Student: What is the target, and what are we starting from?

Tutor: The target is a DUF2442 domain-containing protein, a member of a family named for a domain of unknown function. The binder is an antibody Fv with a heavy chain (HC) and a light chain (LC), and residues are numbered sequentially along each chain.

Target sequence: MDHAPILVHRIAPTGGRRVVIRIRGVDTVLGVAFSDQDLIEFLRRLDVPGPEDLVLGDSEVIAWQGGKPHVYEERDDV

Starting design: VH: QVQLVQSGAEVKETGESLNISCKVSGNSFTSYWISWVRQMPGNGLEWMGRINAGDSETNYRPSFQGHVTISADKSTSTAYLQWRSLKASDTAMYYCARAAAEDDSDSDEGSPFDIWGQGTMVTVSS VL: EIVMTQSPLTLPVTPGAPASISCRSSQSLIYRIGLKVLDWYLQKPGQSPQLLIYLNKIRASGVPDRFSGSGSGTDFTLKISRVEAEDVGVYYCMQSYKGYDFGQGTRLEIK

The predicted pose of the binder on its target:
């Protein structure tokens, strides 16, 4: 209960964010998301109820690691 | 790329000790749970226990607690399954299998038991 | 410990026909937010087990799309839409929700 089961890793050097399910100390990779829709589809494939609400509603069950929520590529600021 | 390579077949007598090994090649050993799974002749699969190769946290199925010891050596990237005193009922095929631990943030592999060793046959005669 | 019960224990199938393997758990395998913590393995003759499906729905790398998982709670099914000769072996379900418990296995045979 104290930690999120869905982990969205930092933005990869190649773009996108790895999505991981954490259950009792074991991490299972779902894939690389390039958008909120990709993340929603990962959860829908697993028959998770209300995946849009979880992702778009900033549910605590999703931990965004190393980057801002809903951002999947580094900005080109130069 | 990751391979789990187990030690060779063993023929032993009741009461002898035994240590079999599972060497992990390729990726970082400390990022994995290594499980041991028994398959008695003509029977199905039975999980025995696991070790987190990073911090040595160890969990056993209660029926194996005290009968076997699971350990790991980071310097050789090897997990071990050990008996102090073998029984005839220990005759079986033994597999190691890996799962990703919580601190494996950059791996593309993270399934429950996605990679298995080739198996080590242990035969214990009376 | 969760008791995993498979049926049938032996499944003879004509090549090209569909196959279904049932797996029932003594406890619900639903973990937070509806995750179904049930995996499927195949052990081909003379080989180590190999992962087929995890979290009930995700095919492992290299697994053909004729394999699919379904079910929830305590009742799960592995389906093979068209059995091929290479599918021969023993299929195991495994719960990884609380510890690890395998079903007793289903031997798929070509008849």
């Amino acid at each position: 209960m104290d930690h999120a089961p869905i982990l969205v890793h930092r933005i990869a050097p190649t773009g996108g964010r790895r999505v991981v399910i954490r259950i009792r100390g074991v991490d299972t990779v779902l894939g690389v998301a390039f958008s909120d829709q990709d993340l929603i589809e990962f959860l829908r494939r697993l028959d998770v109820p209300g995946p849009e609400d979880l992702v778009l509603g900033d549910s605590e069950v999703i931990a965004w690691q190393g980057g801002k929520p809903h951002v999947y590529e580094e900005r080109d600021d130069v | 790329q990751v391979q789990l390579v187990q030690s060779g077949a063993e023929v032993k007598e009741t009461g002898e000790s035994l240590n079999i090994s599972c060497k992990v090649s390729g990726n970082s050993f400390t990022s994995y749970w290594i499980s041991w799974v028994r398959q008695m002749p003509g029977n199905g699969l039975e999980w025995m226990g696991r070790i987190n190769a990073g911090d040595s946290e160890t969990n056993y199925r209660p029926s194996f607690q005290g009968h076997v010891t699971i350990s790991a050596d980071k310097s050789t990237s090897t997990a071990y399954l050990q008996w102090r005193s073998l029984k005839a009922s220990d005759t079986a095929m033994y597999y190691c299998a890996r799962a990703a631990a919580e601190d494996d943030s950059d791996s593309d592999e993270g399934s429950p038991f996605d990679i298995w060793g080739q198996g080590t046959m242990v035969t214990v005669s009376s | 410990e969760i008791v995993m019960t498979q049926s049938p224990l032996t499944l003879p199938v004509t090549p090209g026909a569909p196959a279904s393997i049932s797996c029932r758990s003594s406890q619900s395998l639903i973990y937070r937010i509806g995750l179904k913590v049930l995996d499927w393995y195949l052990q081909k003759p003379g080989q180590s087990p190999q992962l087929l499906i995890y979290l009930n729905k995700i095919r492992a790398s290299g697994v053909p799309d004729r394999f699919s998982g379904s079910g929830s709670g305590t009742d799960f099914t592995l389906k093979i839409s068209r059995v091929e000769a290479e599918d021969v072996g023993v299929y195991y379900c495994m719960q990884s929700y609380k510890g690890y418990d395998f079903g007793q296995g289903t031997r798929l045979e070509i008849k």

Every ranking here is a prediction resting on how well a modelled interface scores, and the structures are computed too, so nothing has been measured.

Student: What does the site look like?

Tutor: It is mostly strands and loops, and it mixes two characters. Arg10, Arg18, Arg22, Arg24 and Arg45 give it positive charge, while Ile6, Ile21, Ile23, Leu46, Val48 and Val61 offer greasy surface. Asp27 and Asp47 add some negative charge. In the starting model, CDR-H3 lies along the arginine-bearing strands, and CDR-L1 and CDR-L2 cover much of the greasy part.

Student: Suppose one design combines HC serine 107 to glycine in CDR-H3, LC glycine 34 to methionine in CDR-L1, and LC tyrosine 54 to aspartate in the framework. How does it do?

Tutor: It ranks far worse than the starting design, which stays the best design so far. Before the change, the backbone of HC Ser107 hydrogen-bonds to target Arg18, LC Gly34 only grazes Leu46, Asp47 and Pro49, and LC Tyr54 rests on Thr28 and hydrogen-bonds to the backbone of Val29. Afterwards the model finds no reliable placement for any of the three. Losing the tyrosine's aromatic ring may contribute, but the substitutions come together, so the blame can't be divided.

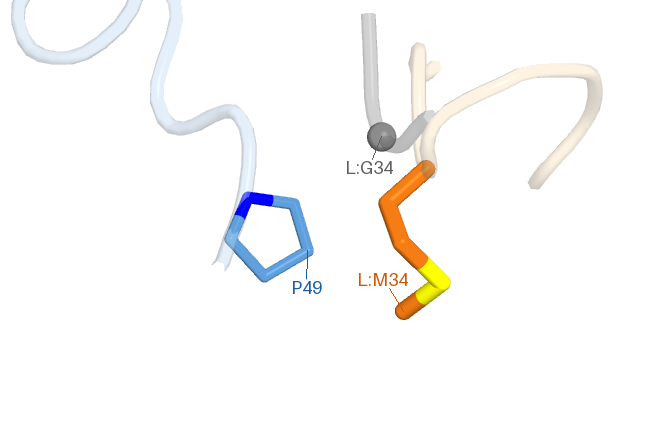
LC glycine 34 to methionine near target Pro49, with the old residue in gray, the new one in orange and the target in blue. These views use one predicted model apiece and draw its polar contacts as dashes; the description keeps to bonds found in a majority of the models.

Student: What about LC lysine 36 to arginine, in CDR-L1?

Tutor: It ranks about the same, so the starting design is kept. Lysine's side chain hydrogen-bonds to the backbone of target Asp47, and arginine's does likewise. Both are long and positively charged, which probably explains the tie. The pose does shift: HC Trp33 and HC Ala100 lose hydrogen bonds to Gly25 and Asp27, while HC Gly110 gains one to Arg24.

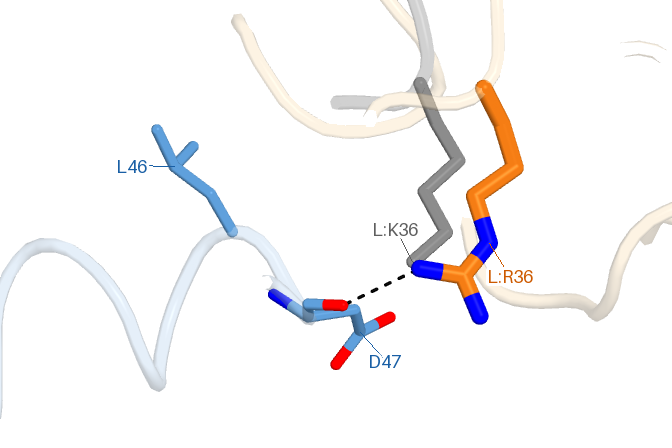
LC lysine 36 to arginine beside target Leu46 and Asp47.

Student: Next, three together: HC alanine 101 to glutamate in CDR-H3, plus LC arginine 32 to isoleucine and LC glycine 34 to alanine in CDR-L1.

Tutor: That design ranks worse, and the starting design remains the reference. LC Arg32 originally hydrogen-bonds to the backbone of target His3 and lies against Pro5; isoleucine keeps only the Pro5 contact, as a greasy side chain can't replace the polar one. LC Ala34 now touches Pro49 more firmly, and HC Glu101 finds no lasting partner. The lost hydrogen bond is a plausible cost, though nothing here isolates it.

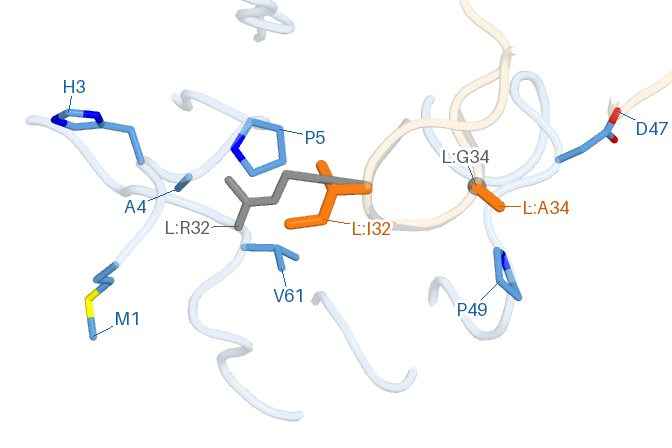
LC arginine 32 to isoleucine and LC glycine 34 to alanine, near target Met1, His3, Ala4, Pro5, Asp47, Pro49 and Val61.

Student: Now LC serine 96 to aspartate, in CDR-L3. What happens?

Tutor: It ranks better and becomes the best design so far. The serine does little beyond brushing target Ile23. The aspartate forms a salt bridge with Arg24, and its backbone hydrogen-bonds to the same residue. Opposite charges meeting is the likely reason. The pose shifts as well, bringing HC Glu102, Glu109 and Gly110 onto Arg24, at the price of the HC Trp33 and Ala100 hydrogen bonds to Gly25 and Asp27.

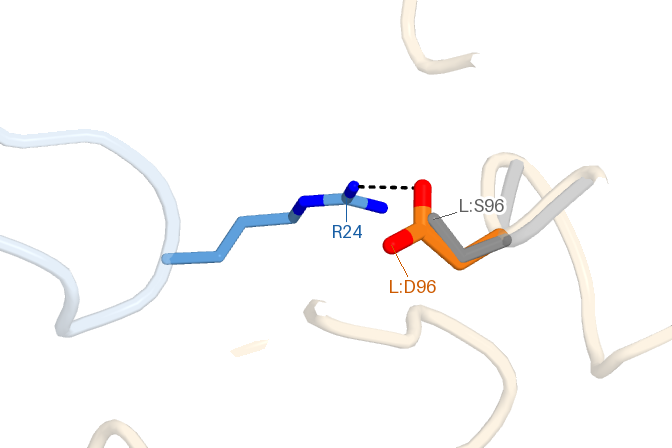
LC serine 96 to aspartate at target Arg24, with the old binder laid onto the new pose.

Student: With LC Asp96 in place, try HC alanine 100 to proline, in CDR-H3.

Tutor: It ranks about the same, so it isn't carried forward. The alanine sits against target Gly25, and the proline against neighbouring Val26. One small nonpolar contact replaces another, which fits the lack of change.

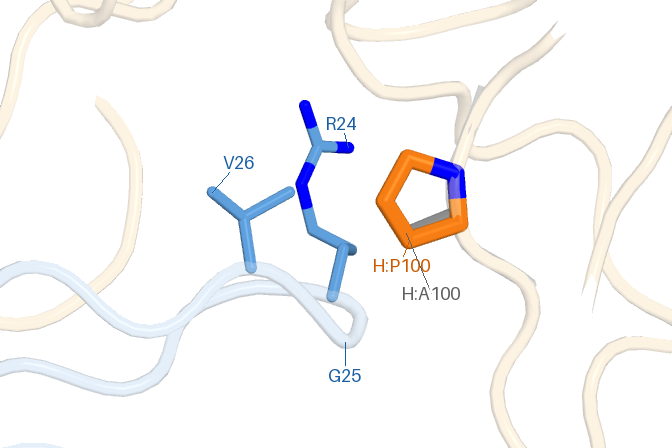
HC alanine 100 to proline near target Arg24, Gly25 and Val26.

Student: And HC glycine 110 to threonine in CDR-H3, with LC leucine 35 to arginine in CDR-L1 and LC tyrosine 97 to tryptophan in CDR-L3?

Tutor: Together they rank far worse, and the LC Asp96 design stays on top. Beforehand, the backbone of HC Gly110 hydrogen-bonds to target Arg24, LC Leu35 nestles against Ile21, Ile23 and Leu46, and LC Tyr97 makes slight contact with Arg24. The new model has no trustworthy placement for any of the three. Putting a charged arginine among greasy residues looks costly, but the set doesn't single it out.

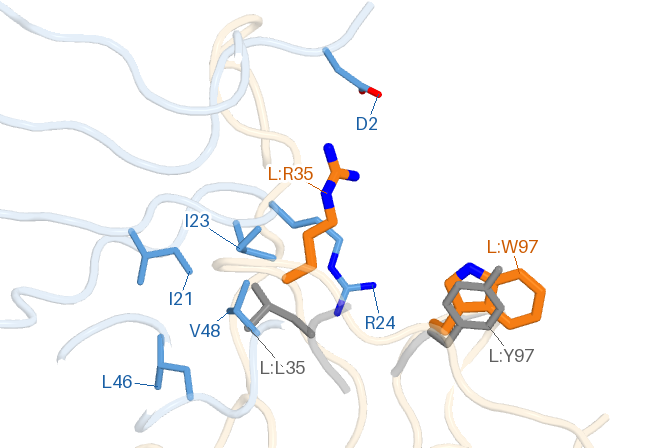
LC leucine 35 to arginine and LC tyrosine 97 to tryptophan near target Asp2, Ile21, Ile23, Arg24, Leu46 and Val48, with the variant laid onto the earlier design's pose.

Student: Then take the same glycine alone: HC glycine 110 to leucine.

Tutor: This also ranks far worse, so HC Gly110 stays. Curiously, the backbone hydrogen bond to target Arg24 survives. What disappears is the contact that LC Tyr31 and LC Val37 make with Arg24. The likeliest reading is that a bulky side chain doesn't suit this position.

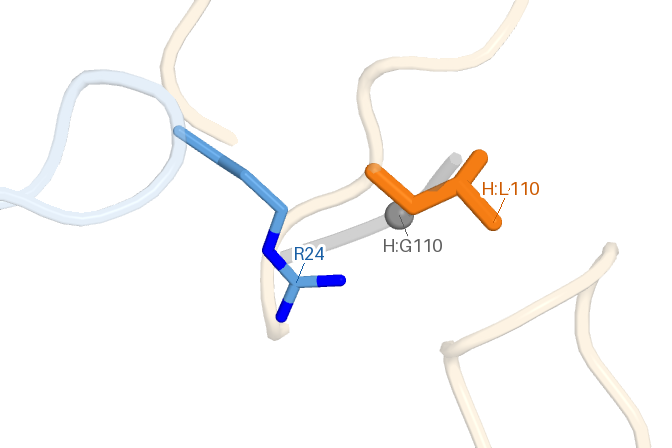
HC glycine 110 to leucine beside target Arg24.

Student: How about HC alanine 100 to serine and HC serine 111 to leucine, both in CDR-H3, with LC leucine 55 to aspartate in CDR-L2?

Tutor: That combination ranks far worse and is dropped. LC Asp55 does gain a salt bridge with target Arg24, but it gives up leucine's contact with Ile23. HC Leu111 now presses on Arg24, HC Ser100 has only a faint contact with Val26, and LC Lys36 loses its hydrogen bond to Asp47. So a new salt bridge doesn't guarantee a better rank, and which substitution does the harm stays open.

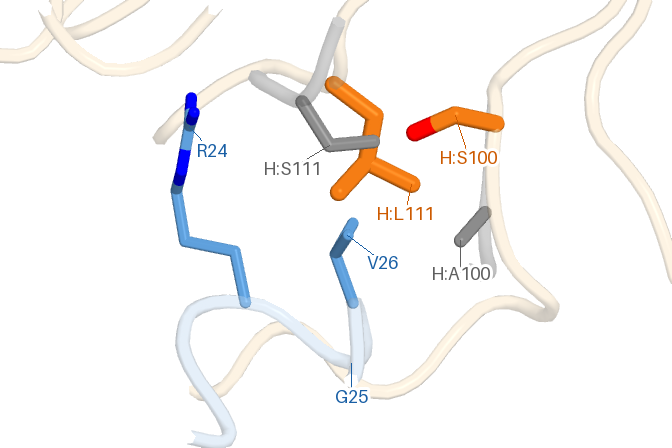
HC serine 111 to leucine and HC alanine 100 to serine near target Arg24, Gly25 and Val26.

Student: What does LC tyrosine 54 to leucine do, at that framework position?

Tutor: It ranks about the same, and the tyrosine is kept. In the best design so far, Tyr54 lies on target Val26 and hydrogen-bonds to Thr28; leucine barely meets Thr28. The pose shifts, and HC Trp33 and HC Arg50 pick up hydrogen bonds to the backbones of Gly25 and Arg24, while HC Glu102, Glu109 and Gly110 let go of Arg24. Those gains may offset the losses.

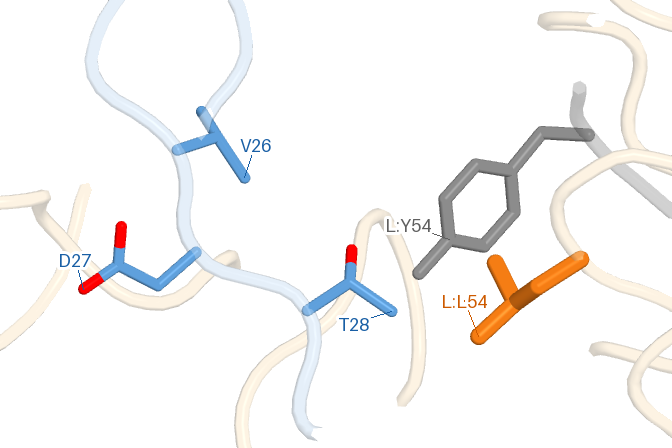
LC tyrosine 54 to leucine near target Val26, Asp27 and Thr28.

Student: Consider HC serine 111 to glutamine, by itself.

Tutor: It ranks far worse, so the serine remains. That is surprising from its own contacts: serine hardly meets target Arg24 and Val26, whereas glutamine hydrogen-bonds to the backbone of Ile23 and rests on Val26. Elsewhere, though, LC Val37 comes off Arg24, and LC Tyr54 and LC Ile58 lose Thr28. Perhaps the larger side chain disturbs the light chain's fit.

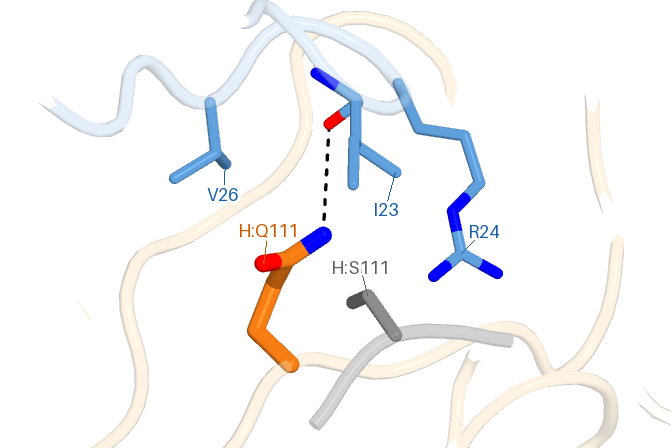
HC serine 111 to glutamine near target Ile23, Arg24 and Val26.

Student: And LC isoleucine 33 to aspartate, in CDR-L1?

Tutor: It ranks far worse and is rejected. The isoleucine is surrounded by target Pro5, Ile6, Val48 and Val61, all nonpolar. With aspartate, the model can't place the residue dependably. A negative charge in such greasy surroundings is a likely cause.

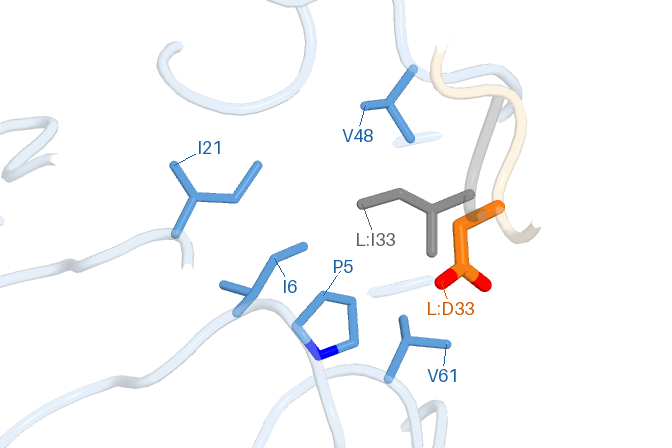
LC isoleucine 33 to aspartate near target Pro5, Ile6, Ile21, Val48 and Val61.

Student: What of HC serine 31 to asparagine, in CDR-H1?

Tutor: It ranks better and joins LC Asp96 in the best design so far. Yet neither serine nor asparagine makes a lasting contact with the target. The backbone of LC Tyr97 gains a hydrogen bond to Arg24, and LC Val37 loses its contact there. These contacts don't really explain the improvement.

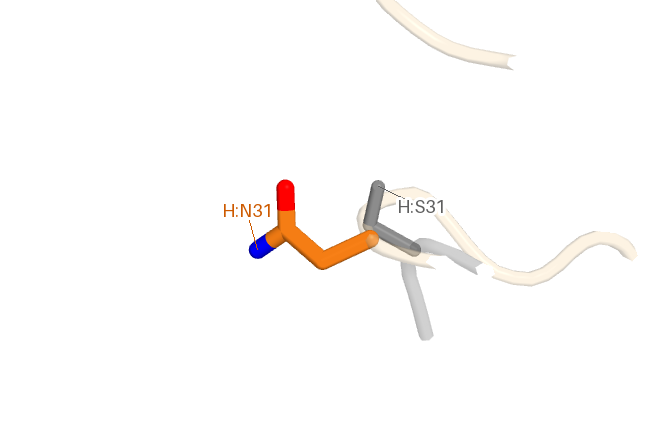
HC serine 31 to asparagine, with no target residue close enough to be drawn.

Student: Back to CDR-L1: LC glycine 34 to phenylalanine, alone this time.

Tutor: It ranks far worse, and the glycine stays. Glycine only skims target Asp47 and Pro49, and the phenylalanine gets no dependable placement. Size is the probable problem, since a large ring replaces a residue with no side chain.

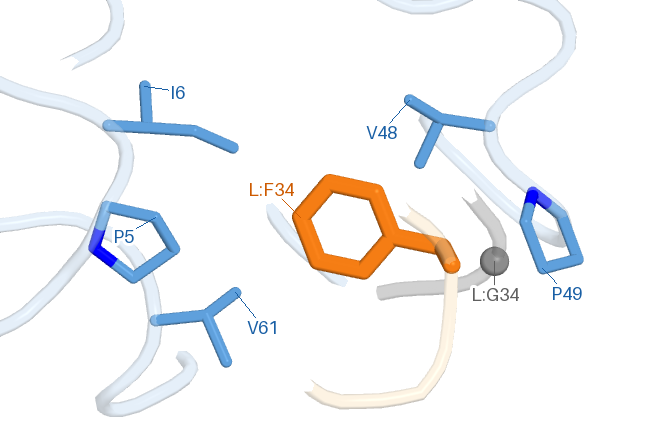
LC glycine 34 to phenylalanine near target Pro5, Ile6, Val48, Pro49 and Val61.

Student: Now a CDR-H3 set: HC alanine 99 to serine, HC alanine 100 to proline and HC proline 112 to leucine.

Tutor: It ranks better, and all three are carried forward with LC Asp96 and HC Asn31. HC Ser99, whose predecessor had no steady partner, now touches target Val26. HC Pro100 trades Gly25 for a backbone-to-backbone hydrogen bond with Asp27. HC Leu112 lies firmly on Val26, where proline made only light contact. Greasy leucine meeting valine is a sensible contributor, but no single substitution earns the credit. The proline ranked level when tried alone in an earlier design.

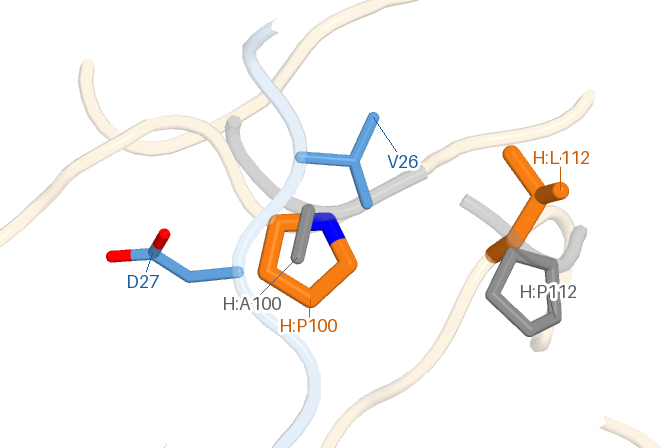
HC alanine 100 to proline and HC proline 112 to leucine near target Val26 and Asp27, with the old binder laid onto the new pose.

Student: Does LC lysine 98 to glutamate, in CDR-L3, change anything?

Tutor: It ranks about the same, so the lysine stays. Either residue has only marginal contact with target Arg24, which may be why reversing the charge matters little. HC Asp106 also loses its salt bridge with Arg18.

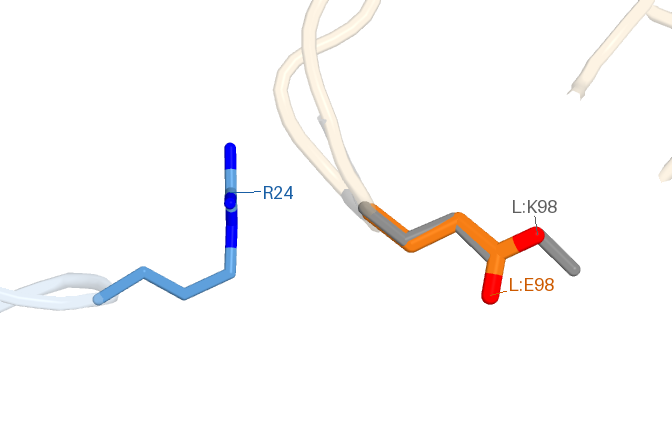
LC lysine 98 to glutamate near target Arg24.

Student: And LC lysine 57 to phenylalanine, in CDR-L2?

Tutor: It ranks about the same, and the lysine is retained. Lysine rests on target Leu46 and forms a salt bridge with Asp47. Phenylalanine gives up that charge pairing but spreads over Arg45, Leu46 and Asp47, while LC Lys36 takes up a salt bridge with Asp47. The exchange seems roughly even.

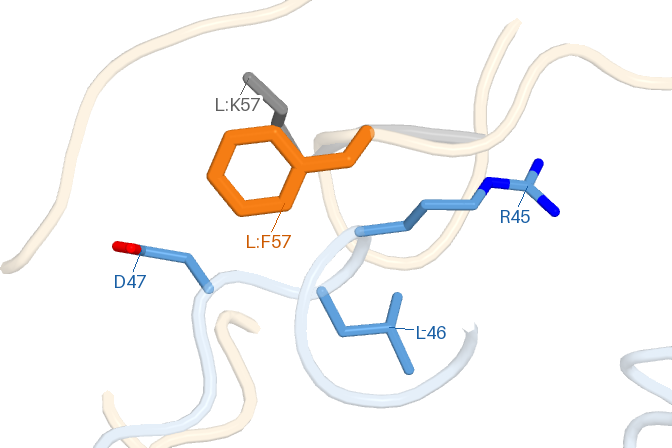
LC lysine 57 to phenylalanine near target Arg45, Leu46 and Asp47.

Student: So which design comes out on top overall?

Tutor: The one carrying HC Asn31, HC Ser99, HC Pro100, HC Leu112 and LC Asp96. It ranks far better than the starting design, and its modelled interface is a confident one, though real binding remains unknown.

Final design: VH: QVQLVQSGAEVKETGESLNISCKVSGNSFTNYWISWVRQMPGNGLEWMGRINAGDSETNYRPSFQGHVTISADKSTSTAYLQWRSLKASDTAMYYCARSPAEDDSDSDEGSLFDIWGQGTMVTVSS VL: EIVMTQSPLTLPVTPGAPASISCRSSQSLIYRIGLKVLDWYLQKPGQSPQLLIYLNKIRASGVPDRFSGSGSGTDFTLKISRVEAEDVGVYYCMQDYKGYDFGQGTRLEIK

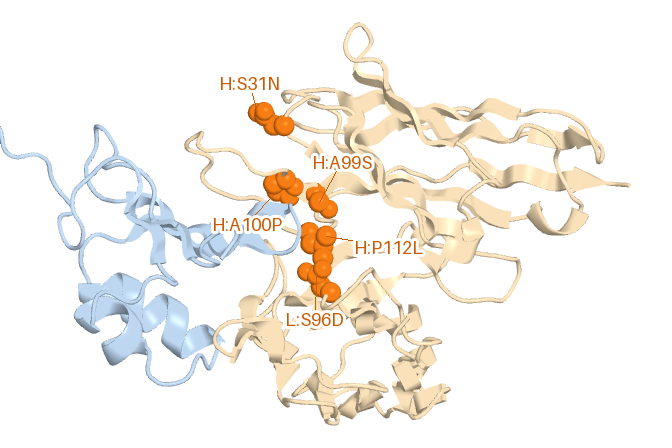
The whole final complex, with the target in pale blue, the binder in pale orange and the side chains that differ from the start as orange spheres.

Student: What does this target want from a binder, then?

Tutor: The predictions favor acidic side chains facing the arginines. LC Asp96 pairs with target Arg24, and it is the clearest case because it was tested alone. In the final model HC Glu102 pairs with Arg22, HC Asp106 with Arg10 and Arg18, and HC Asp108 with Arg18. Placement matters, however: LC Asp55 reached Arg24 in a combination that ranked far worse.

Student: And the greasy part?

Tutor: They favor keeping LC Ile33 nonpolar among Pro5, Ile6, Val48 and Val61, since aspartate there ranked far worse. LC Leu35 and LC Leu55 probably belong with it, though their polar replacements were tested only in combinations. Near Val26, HC Leu112 looks suitable, with the same reservation.

Student: Where is there freedom, and what should be avoided?

Tutor: LC position 36 accepts lysine or arginine near Asp47, and position 57 accepts lysine or phenylalanine. LC position 54 tolerates tyrosine or leucine, while aspartate there appeared only in a failing set. LC Arg32 is worth keeping for its hydrogen bond to His3, though that evidence is also shared. Above all, the predictions favor keeping HC Gly110, HC Ser111 and LC Gly34 small: leucine, glutamine and phenylalanine, each tried alone at those respective positions, all ranked far worse. HC Asn31 is worth keeping too, even though its contacts don't tell us why.